# Shaping a minibinder against a bacterial archease

Our starting design is a helical minibinder of 80 residues, and it lays its second and third helices across the target, a bacterial archease domain-containing protein. Every structure and binding outcome here is a computed prediction, and none comes from an experiment.

The target: MANKSYEILDHPSDVRVRVFGDTKEELFSNAMRGMNEVLKSVSLKKAVNQRVVVNSFDLNALLVDFLSEVLYLSQVNKEIYTDIKFNKFSDKELEGELIGNTIESFAEDIKAVTYHDLKIEKKDGLYEATILFDI

The starting design: QLTEEDLKKIIEEIKKKYAKIGDNKLAYFFYYRAENLFGQYKAQLKKHGKKESEEEREAIIKRILSKLEKLDELFKKAQQ

Modelled complex:
Amino acid sequence: MANKSYEILDHPSDVRVRVFGDTKEELFSNAMRGMNEVLKSVSLKKAVNQRVVVNSFDLNALLVDFLSEVLYLSQVNKEIYTDIKFNKFSDKELEGELIGNTIESFAEDIKAVTYHDLKIEKKDGLYEATILFDI
Amino acid sequence: QLTEEDLKKIIEEIKKKYAKIGDNKLAYFFYYRAENLFGQYKAQLKKHGKKESEEEREAIIKRILSKLEKLDELFKKAQQ
Repeated sequence: MANKSYEILDHPSDVRVRVFGDTKEELFSNAMRGMNEVLKSVSLKKAVNQRVVVNSFDLNALLVDFLSEVLYLSQVNKEIYTDIKFNKFSDKELEGELIGNTIESFAEDIKAVTYHDLKIEKKDGLYEATILFDI
Repeated sequence: QLTEEDLKKIIEEIKKKYAKIGDNKLAYFFYYRAENLFGQYKAQLKKHGKKESEEEREAIIKRILSKLEKLDELFKKAQQ
């Protein structure tokens, strides 16, 4: 249970994804991977990299802003990112290199990453957050 | 001098602009992203309580407007 990277929690009009991480960076990486599972893409296996830079008011906003930027890049470039190499990470700022592949299509689409009720918590040394995606 | 009312007006105008693109998922992304940024403004006001200075409120508004400006740049790029 404590070793899960993420889990998808279904909802009538949207999808909730609960994510975990031993560090804040790991939580963010697993949130991105959880978002990818909602998209359910068909990979073309052509490797791609994208730089991401995000500035926010606090860690909760940073997670939403990060996922929103990744979602934007995925939709515009038709790419999916499975890993990120962070060059800078604080509660209010991150920079990194997204690592992924081109895709043929998305089997499911995400309209929005929502800020509603998002709260990053740390319990027994494990970070946890539940993210709501509007589909 | 920028006020909360000015911010609300700007956000609603931007949301209307994004809603007019049509029914594709990318248009919805811009609309909802603008709404999320207003949510961040409200959350920051809540954290400061009732004794925030006018300077603190204006700084929060300016930062949100900077993010909206960047969002609009992405919007223009996506229309090409």

Helix 2 makes most of the contacts. Near its beginning, the binder's Phe29 and Phe30 lean against the target's Tyr72. In the middle, the binder's Asn36 hydrogen-bonds to the backbone of the target's Val113, and Gln40 to the target's Asp65. From helix 3, Ile60, Arg63 and Ile64 gather around the target's Phe57, while Lys67 forms a salt bridge with Asp65.

Each step alters the current lead, the best design so far, and is judged against it. Substitutions always refer to the binder.

## 1. Tyr32→Met

With Tyr32→Met, predicted affinity is essentially unchanged. Both side chains rest against the target's Ala112 from helix 2, so this contact does not seem to need a ring. Nearby, the binder's Arg33 switches its salt bridge from the target's Asp65 to Glu69, Asn36 gains contact with the target's Tyr115, and Leu26 leaves the target's Val76. The starting design remains the current lead.

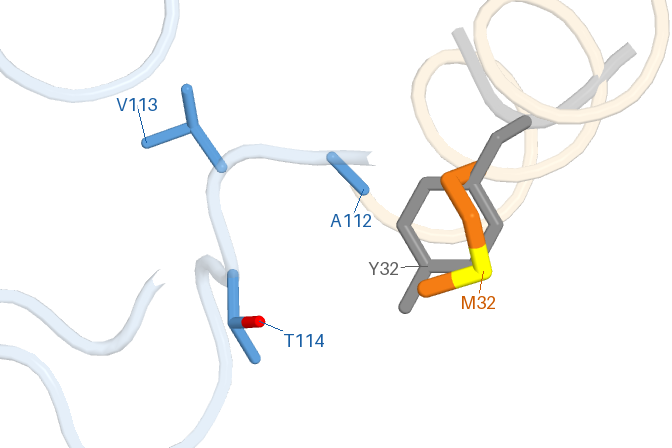
Tyr32→Met beside the target's Ala112, Val113 and Thr114, with the old side chain gray, the new one orange and target residues blue. The close-ups each come from a single predicted structure, whose polar contacts are dashed; the text counts only contacts that most of the models share.

## 2. Tyr28→Ser + Phe29→Leu + Gln40→Glu

Tyr28→Ser + Phe29→Leu + Gln40→Glu is predicted to bind worse. Serine hardly reaches the target's Lys111, which the tyrosine lay against. Leucine keeps the target's Tyr72 but trades Ser68 for Leu71. Glutamate gives up the hydrogen bond to the target's Asp65 and puts a negative charge near it. Lost contact and repulsion could both contribute, and we keep none of the three.

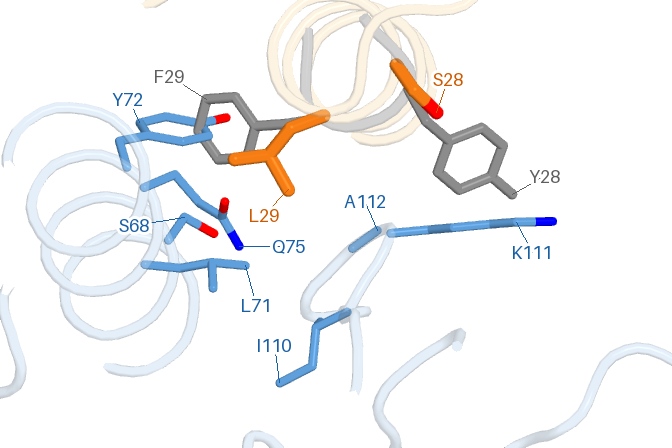
Phe29→Leu and Tyr28→Ser with the target's Ser68, Leu71, Tyr72 and Lys111.

## 3. Phe29→Tyr + Asn36→Val + Gln44→Glu

Predicted binding holds about level with Phe29→Tyr + Asn36→Val + Gln44→Glu. The tyrosine adds a hydrogen bond to the backbone of the target's Ser68 and a contact with Leu71. Valine, however, cannot make asparagine's bond to the target's Val113, and glutamate faces the target's Asp58 with a matching charge where glutamine had a hydrogen bond. Gains and losses may cancel, and the current lead stands.

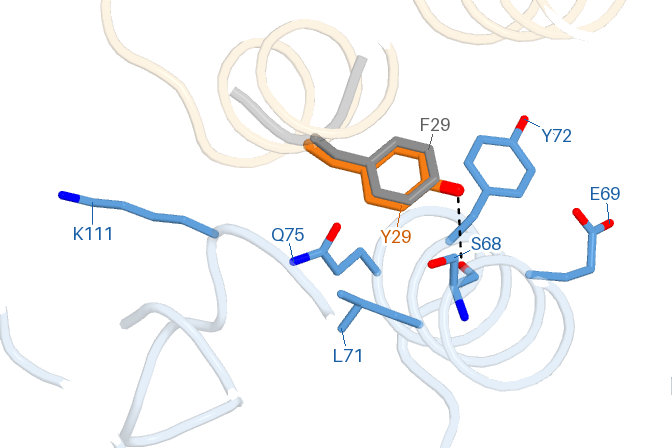
Phe29→Tyr among the target's Ser68, Leu71 and Tyr72.

## 4. Lys67→Leu

Predicted affinity decreases sharply with Lys67→Leu. From helix 3, the lysine both hydrogen-bonds to the backbone of the target's Asn55 and pairs with Asp65. Leucine can do neither, and only grazes the target's Asn55 and Phe57. This spot appears to call for a long side chain with a positive tip, so the lysine stays.

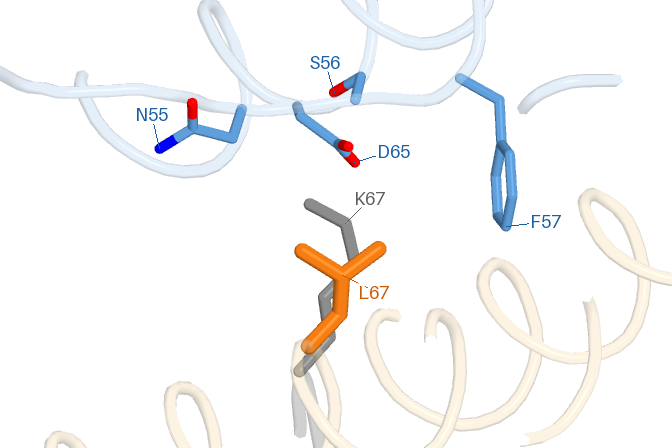
Lys67→Leu near the target's Asn55, Phe57 and Asp65.

## 5. Lys25→Leu + Gln40→Ile

Lys25→Leu + Gln40→Ile is predicted to bind about as well as the current lead. Leucine loses the salt bridge to the target's Asp109 but lies against that residue and Lys111. Isoleucine loses the hydrogen bond to Asp65 but nestles among the target's Phe57, Ala61 and Tyr115. Nonpolar contact may be making up for the polar bonds. Neither substitution is carried forward.

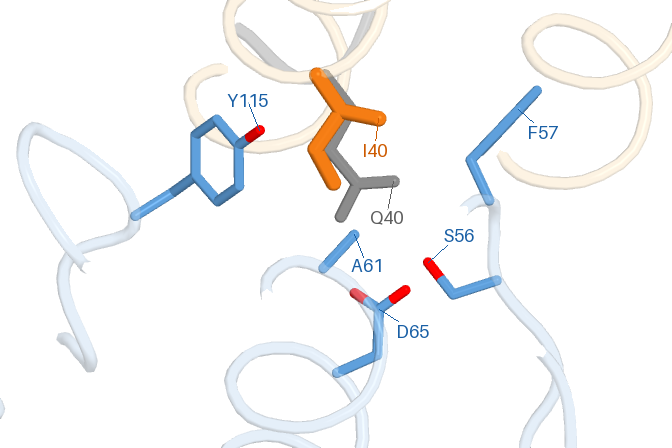
Gln40→Ile with the target's Phe57, Ala61, Asp65 and Tyr115.

## 6. Lys77→Phe

The design carrying Lys77→Phe is predicted to bind worse. Position 77 sits late in helix 3, and either side chain only brushes the target's Tyr72. The contacts offer no explanation for the drop, and we keep the lysine.

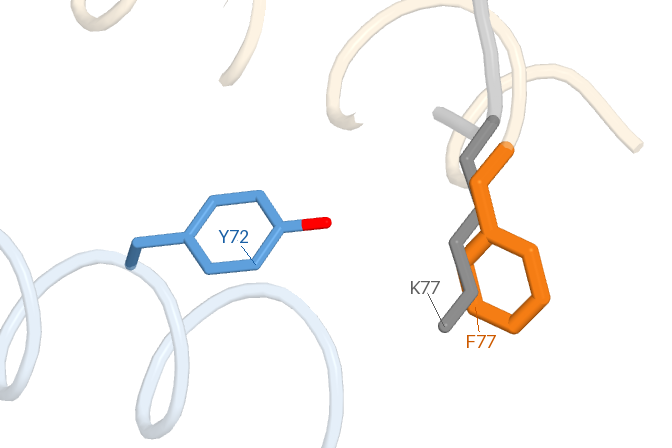
Lys77→Phe near the target's Tyr72.

## 7. Tyr32→Lys

With Tyr32→Lys, predicted affinity increases. Lysine keeps the contact with the target's Ala112, and the binder's Arg33, Asn36 and Leu26 change partners just as they did with methionine. Since methionine brings no gain, those shifts alone are unlikely to be the reason. The positive charge may suit the target's nearby Asp134, although no salt bridge appears. This variant becomes the current lead.

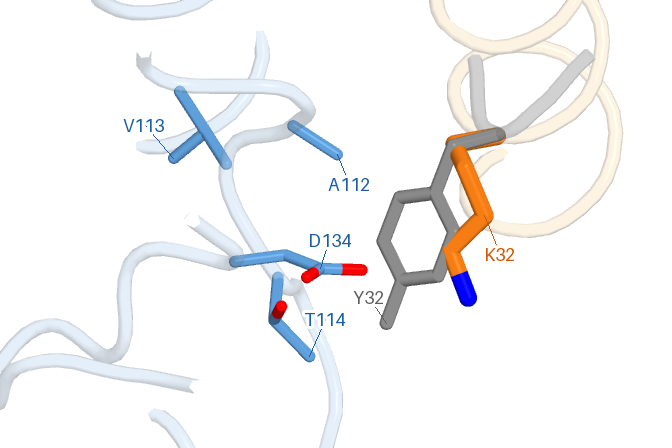
Tyr32→Lys with the target's Ala112, Val113, Thr114 and Asp134.

## 8. Tyr28→Trp + Lys67→Leu

Tyr28→Trp + Lys67→Leu is predicted to bind far worse. In the current lead, Tyr28 lies against the target's Lys111 and hydrogen-bonds to Asp134, while Lys67 holds Asn55 and Asp65. The variant cannot be placed reliably, so its contacts are unknown. Lys67→Leu is already costly alone, which leaves us unable to judge the tryptophan. Both are dropped.

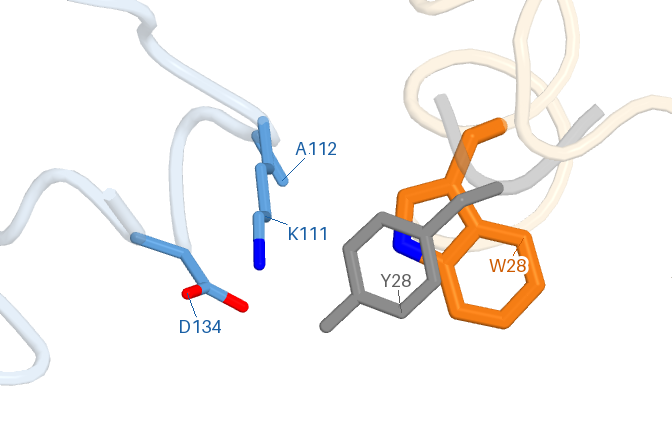
Tyr28→Trp, with the variant laid onto the earlier design's pose, beside the target's Lys111, Ala112 and Asp134.

## 9. Gln40→Asn

Gln40→Asn brings a large decrease in predicted affinity, and the binding arrangement becomes uncertain. Glutamine touches the target's Phe57, Ala61 and Tyr115 while its amide bonds to Asp65. Asparagine has the same amide on a chain one carbon shorter. It plausibly falls short of that bond without offering the nonpolar surface that isoleucine does. Gln40 stays.

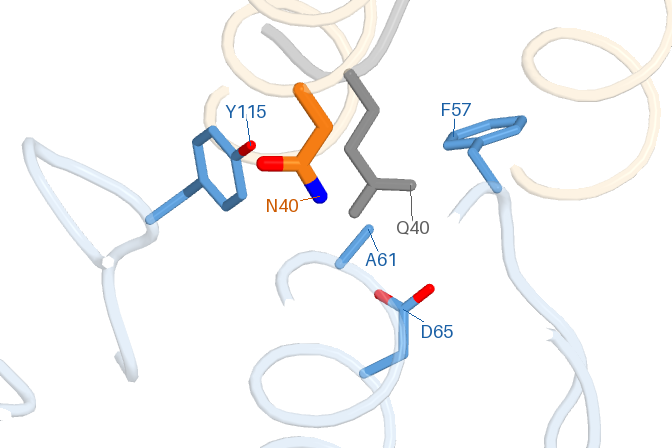
Gln40→Asn with the target's Phe57, Ala61, Asp65 and Tyr115.

## 10. Phe29→Met + Phe30→Ile + Ala43→Met

Predicted binding is much worse after Phe29→Met + Phe30→Ile + Ala43→Met. Met29 keeps the target's Leu71 and Tyr72, and exchanges Ser68 for Gln75 and Lys111. Ile30 loses its hold on Tyr72, while Met43 settles against the target's Tyr115. The binder's Tyr28 also lets go of Asp134. Removing both rings beside Tyr72 is a likely cost, but the effects cannot be separated, and the set is discarded.

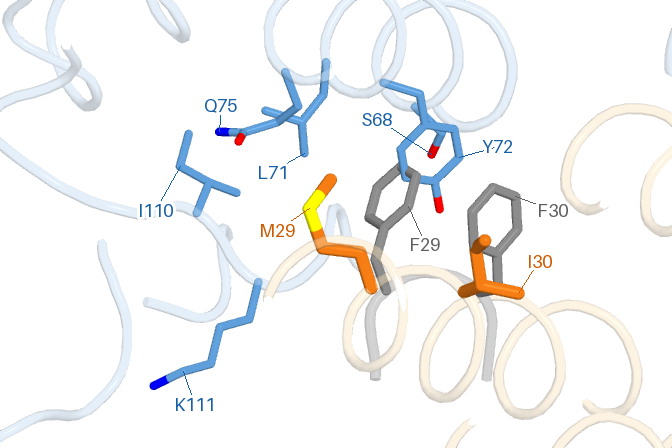
Phe29→Met and Phe30→Ile with the target's Leu71, Tyr72, Gln75 and Lys111.

## 11. Ile60→Lys + Arg63→Phe

Ile60→Lys + Arg63→Phe is predicted to bind better. Lysine preserves the contact with the target's Phe57, presumably through its hydrocarbon stem. Phenylalanine gives up arginine's hydrogen bond to the backbone of the target's Ser56, but spreads across Asn55, Ser56 and Phe57. Broader cover of this loop may be the benefit, though neither substitution is tested alone. Both enter the current lead.

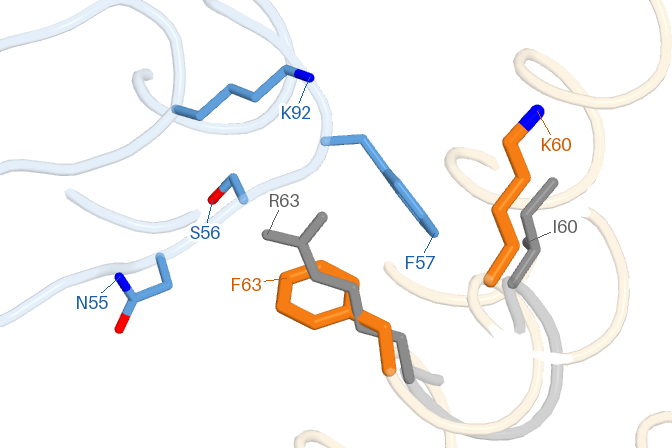
Arg63→Phe and Ile60→Lys around the target's Asn55, Ser56 and Phe57.

## 12. Asn36→Lys

Predicted affinity decreases steeply with Asn36→Lys, and no dependable model of the complex emerges. In the current lead, asparagine's compact amide bonds to the backbone of the target's Val113 and Tyr115. Valine, also unable to make such bonds, is tolerated within the combination in step 3, so lysine's length and charge may be the greater problem. We retain Asn36.

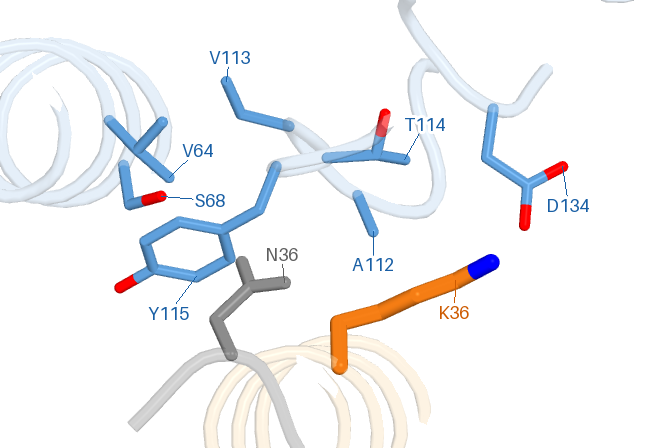
Asn36→Lys with the target's Val64, Ser68, Val113 and Tyr115.

## 13. Lys25→Phe + Gly39→Asp + Lys77→Arg

Lys25→Phe + Gly39→Asp + Lys77→Arg leaves predicted affinity much where it was. Phenylalanine trades the salt bridge for contact with the target's Gln75, Asp109, Ile110 and Lys111. Aspartate reaches the target's Tyr115, and arginine, like lysine, only skims Tyr72. More contact does not necessarily improve a design, and the current lead is unchanged.

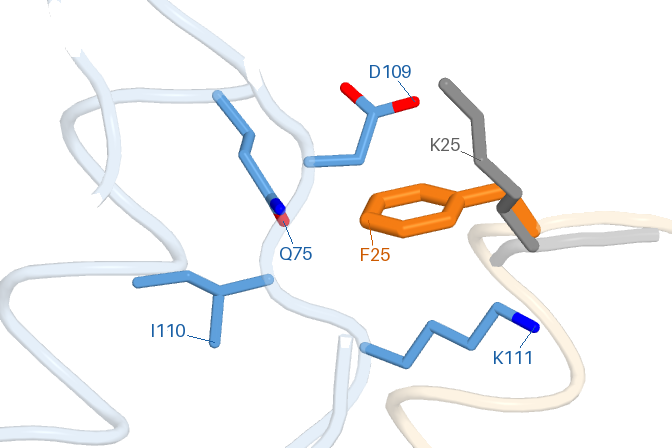
Lys25→Phe with the target's Gln75, Asp109, Ile110 and Lys111.

## 14. Leu74→Lys

Leu74→Lys makes little difference to predicted binding. Lysine still lies against the target's Tyr72 and gains a salt bridge to Glu69, but the hydrogen bond from the binder's backbone to Tyr72 disappears. One polar interaction seems to replace another, and Leu74 remains.

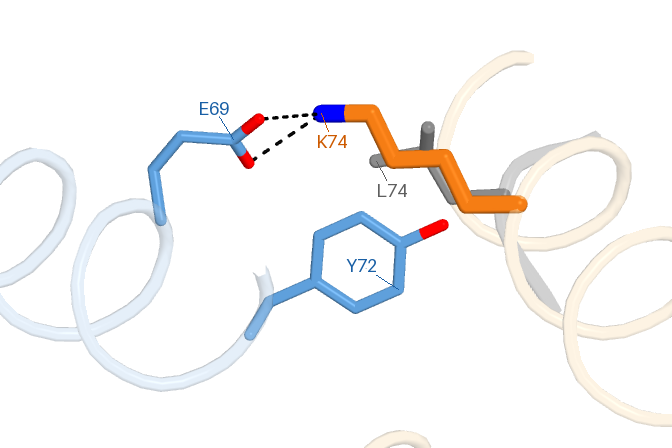
Leu74→Lys with the target's Glu69 and Tyr72.

## 15. Phe30→Glu + Gln40→Glu + Tyr41→Gln

With Phe30→Glu + Gln40→Glu + Tyr41→Gln, the design is predicted to bind far worse. Its placement is too uncertain to read new contacts. It removes a ring from the target's Tyr72 and the amide that bonds to Asp65, whereas Tyr41 had only a glancing contact with the target's Phe57. Added negative charge probably suits this acidic surface poorly, as step 2 also suggests. Nothing is kept.

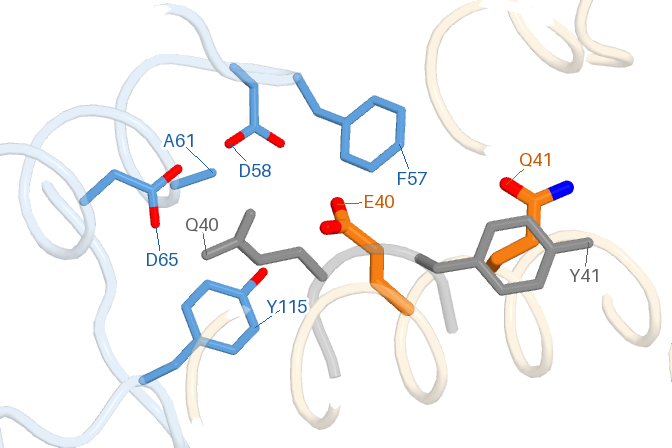
Gln40→Glu and Tyr41→Gln, with the variant laid onto the earlier design's pose, near the target's Phe57, Asp58 and Asp65.

## 16. Ala19→Leu + Leu37→Phe + Ile64→Val

Predicted affinity increases with Ala19→Leu + Leu37→Phe + Ile64→Val. Position 19, in helix 1, has no lasting contact with the target before or after. Phe37 rests against the target's Asp65, which leucine scarcely reached, and Val64 keeps the contact with the target's Phe57. The larger ring may fill a gap, but the gain belongs to the three together, and all are carried forward.

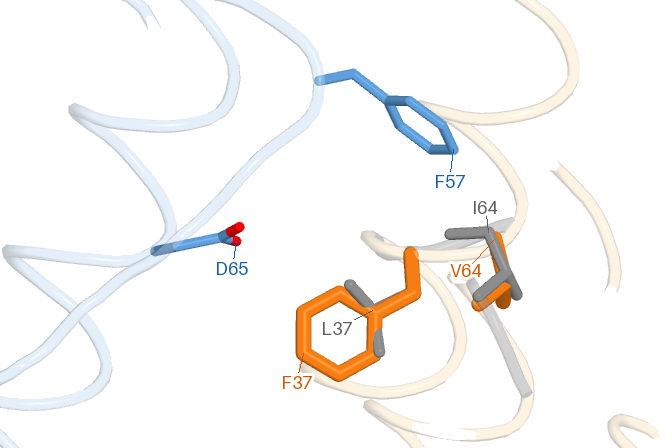
Ile64→Val and Leu37→Phe with the target's Phe57 and Asp65.

## What this target wants from a binder

The best design overall combines steps 7, 11 and 16. It is predicted to bind far better than the start, and its interface is modelled with confidence.

Its sequence: QLTEEDLKKIIEEIKKKYLKIGDNKLAYFFYKRAENFFGQYKAQLKKHGKKESEEEREAKIKFVLSKLEKLDELFKKAQQ

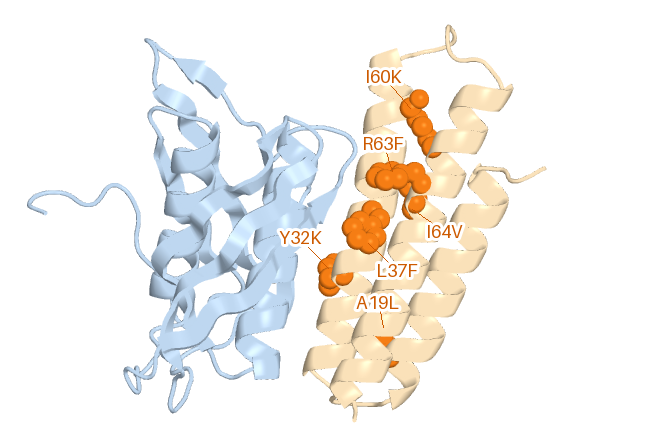
The final complex, with the target pale blue, the binder pale orange and side chains that differ from the start as orange spheres.

The predictions favor a polar center with close-fitting side chains at either end. In the binder's center, Lys67 supplies a positive tip for the target's Asp65, Gln40 has the reach to bond to the same residue, and a compact Asn36 meets the target's backbone. Beside them, lysine is preferred to tyrosine or methionine at position 32.

At one end, the binder's aromatic rings at 29 and 30 flank the target's Tyr72, and Tyr28 reaches Lys111 and Asp134, although the evidence for these comes only from combined substitutions. At the other, Lys60, Phe63 and Val64 surround the target's Phe57. Binder positions 25 and 74 appear more forgiving.

The predictions argue against leucine at 67, asparagine at 40, lysine at 36 and phenylalanine at 77. Less directly, they also disfavor stripping away the rings beside the target's Tyr72, and placing an acidic side chain at 40, next to the target's Asp65.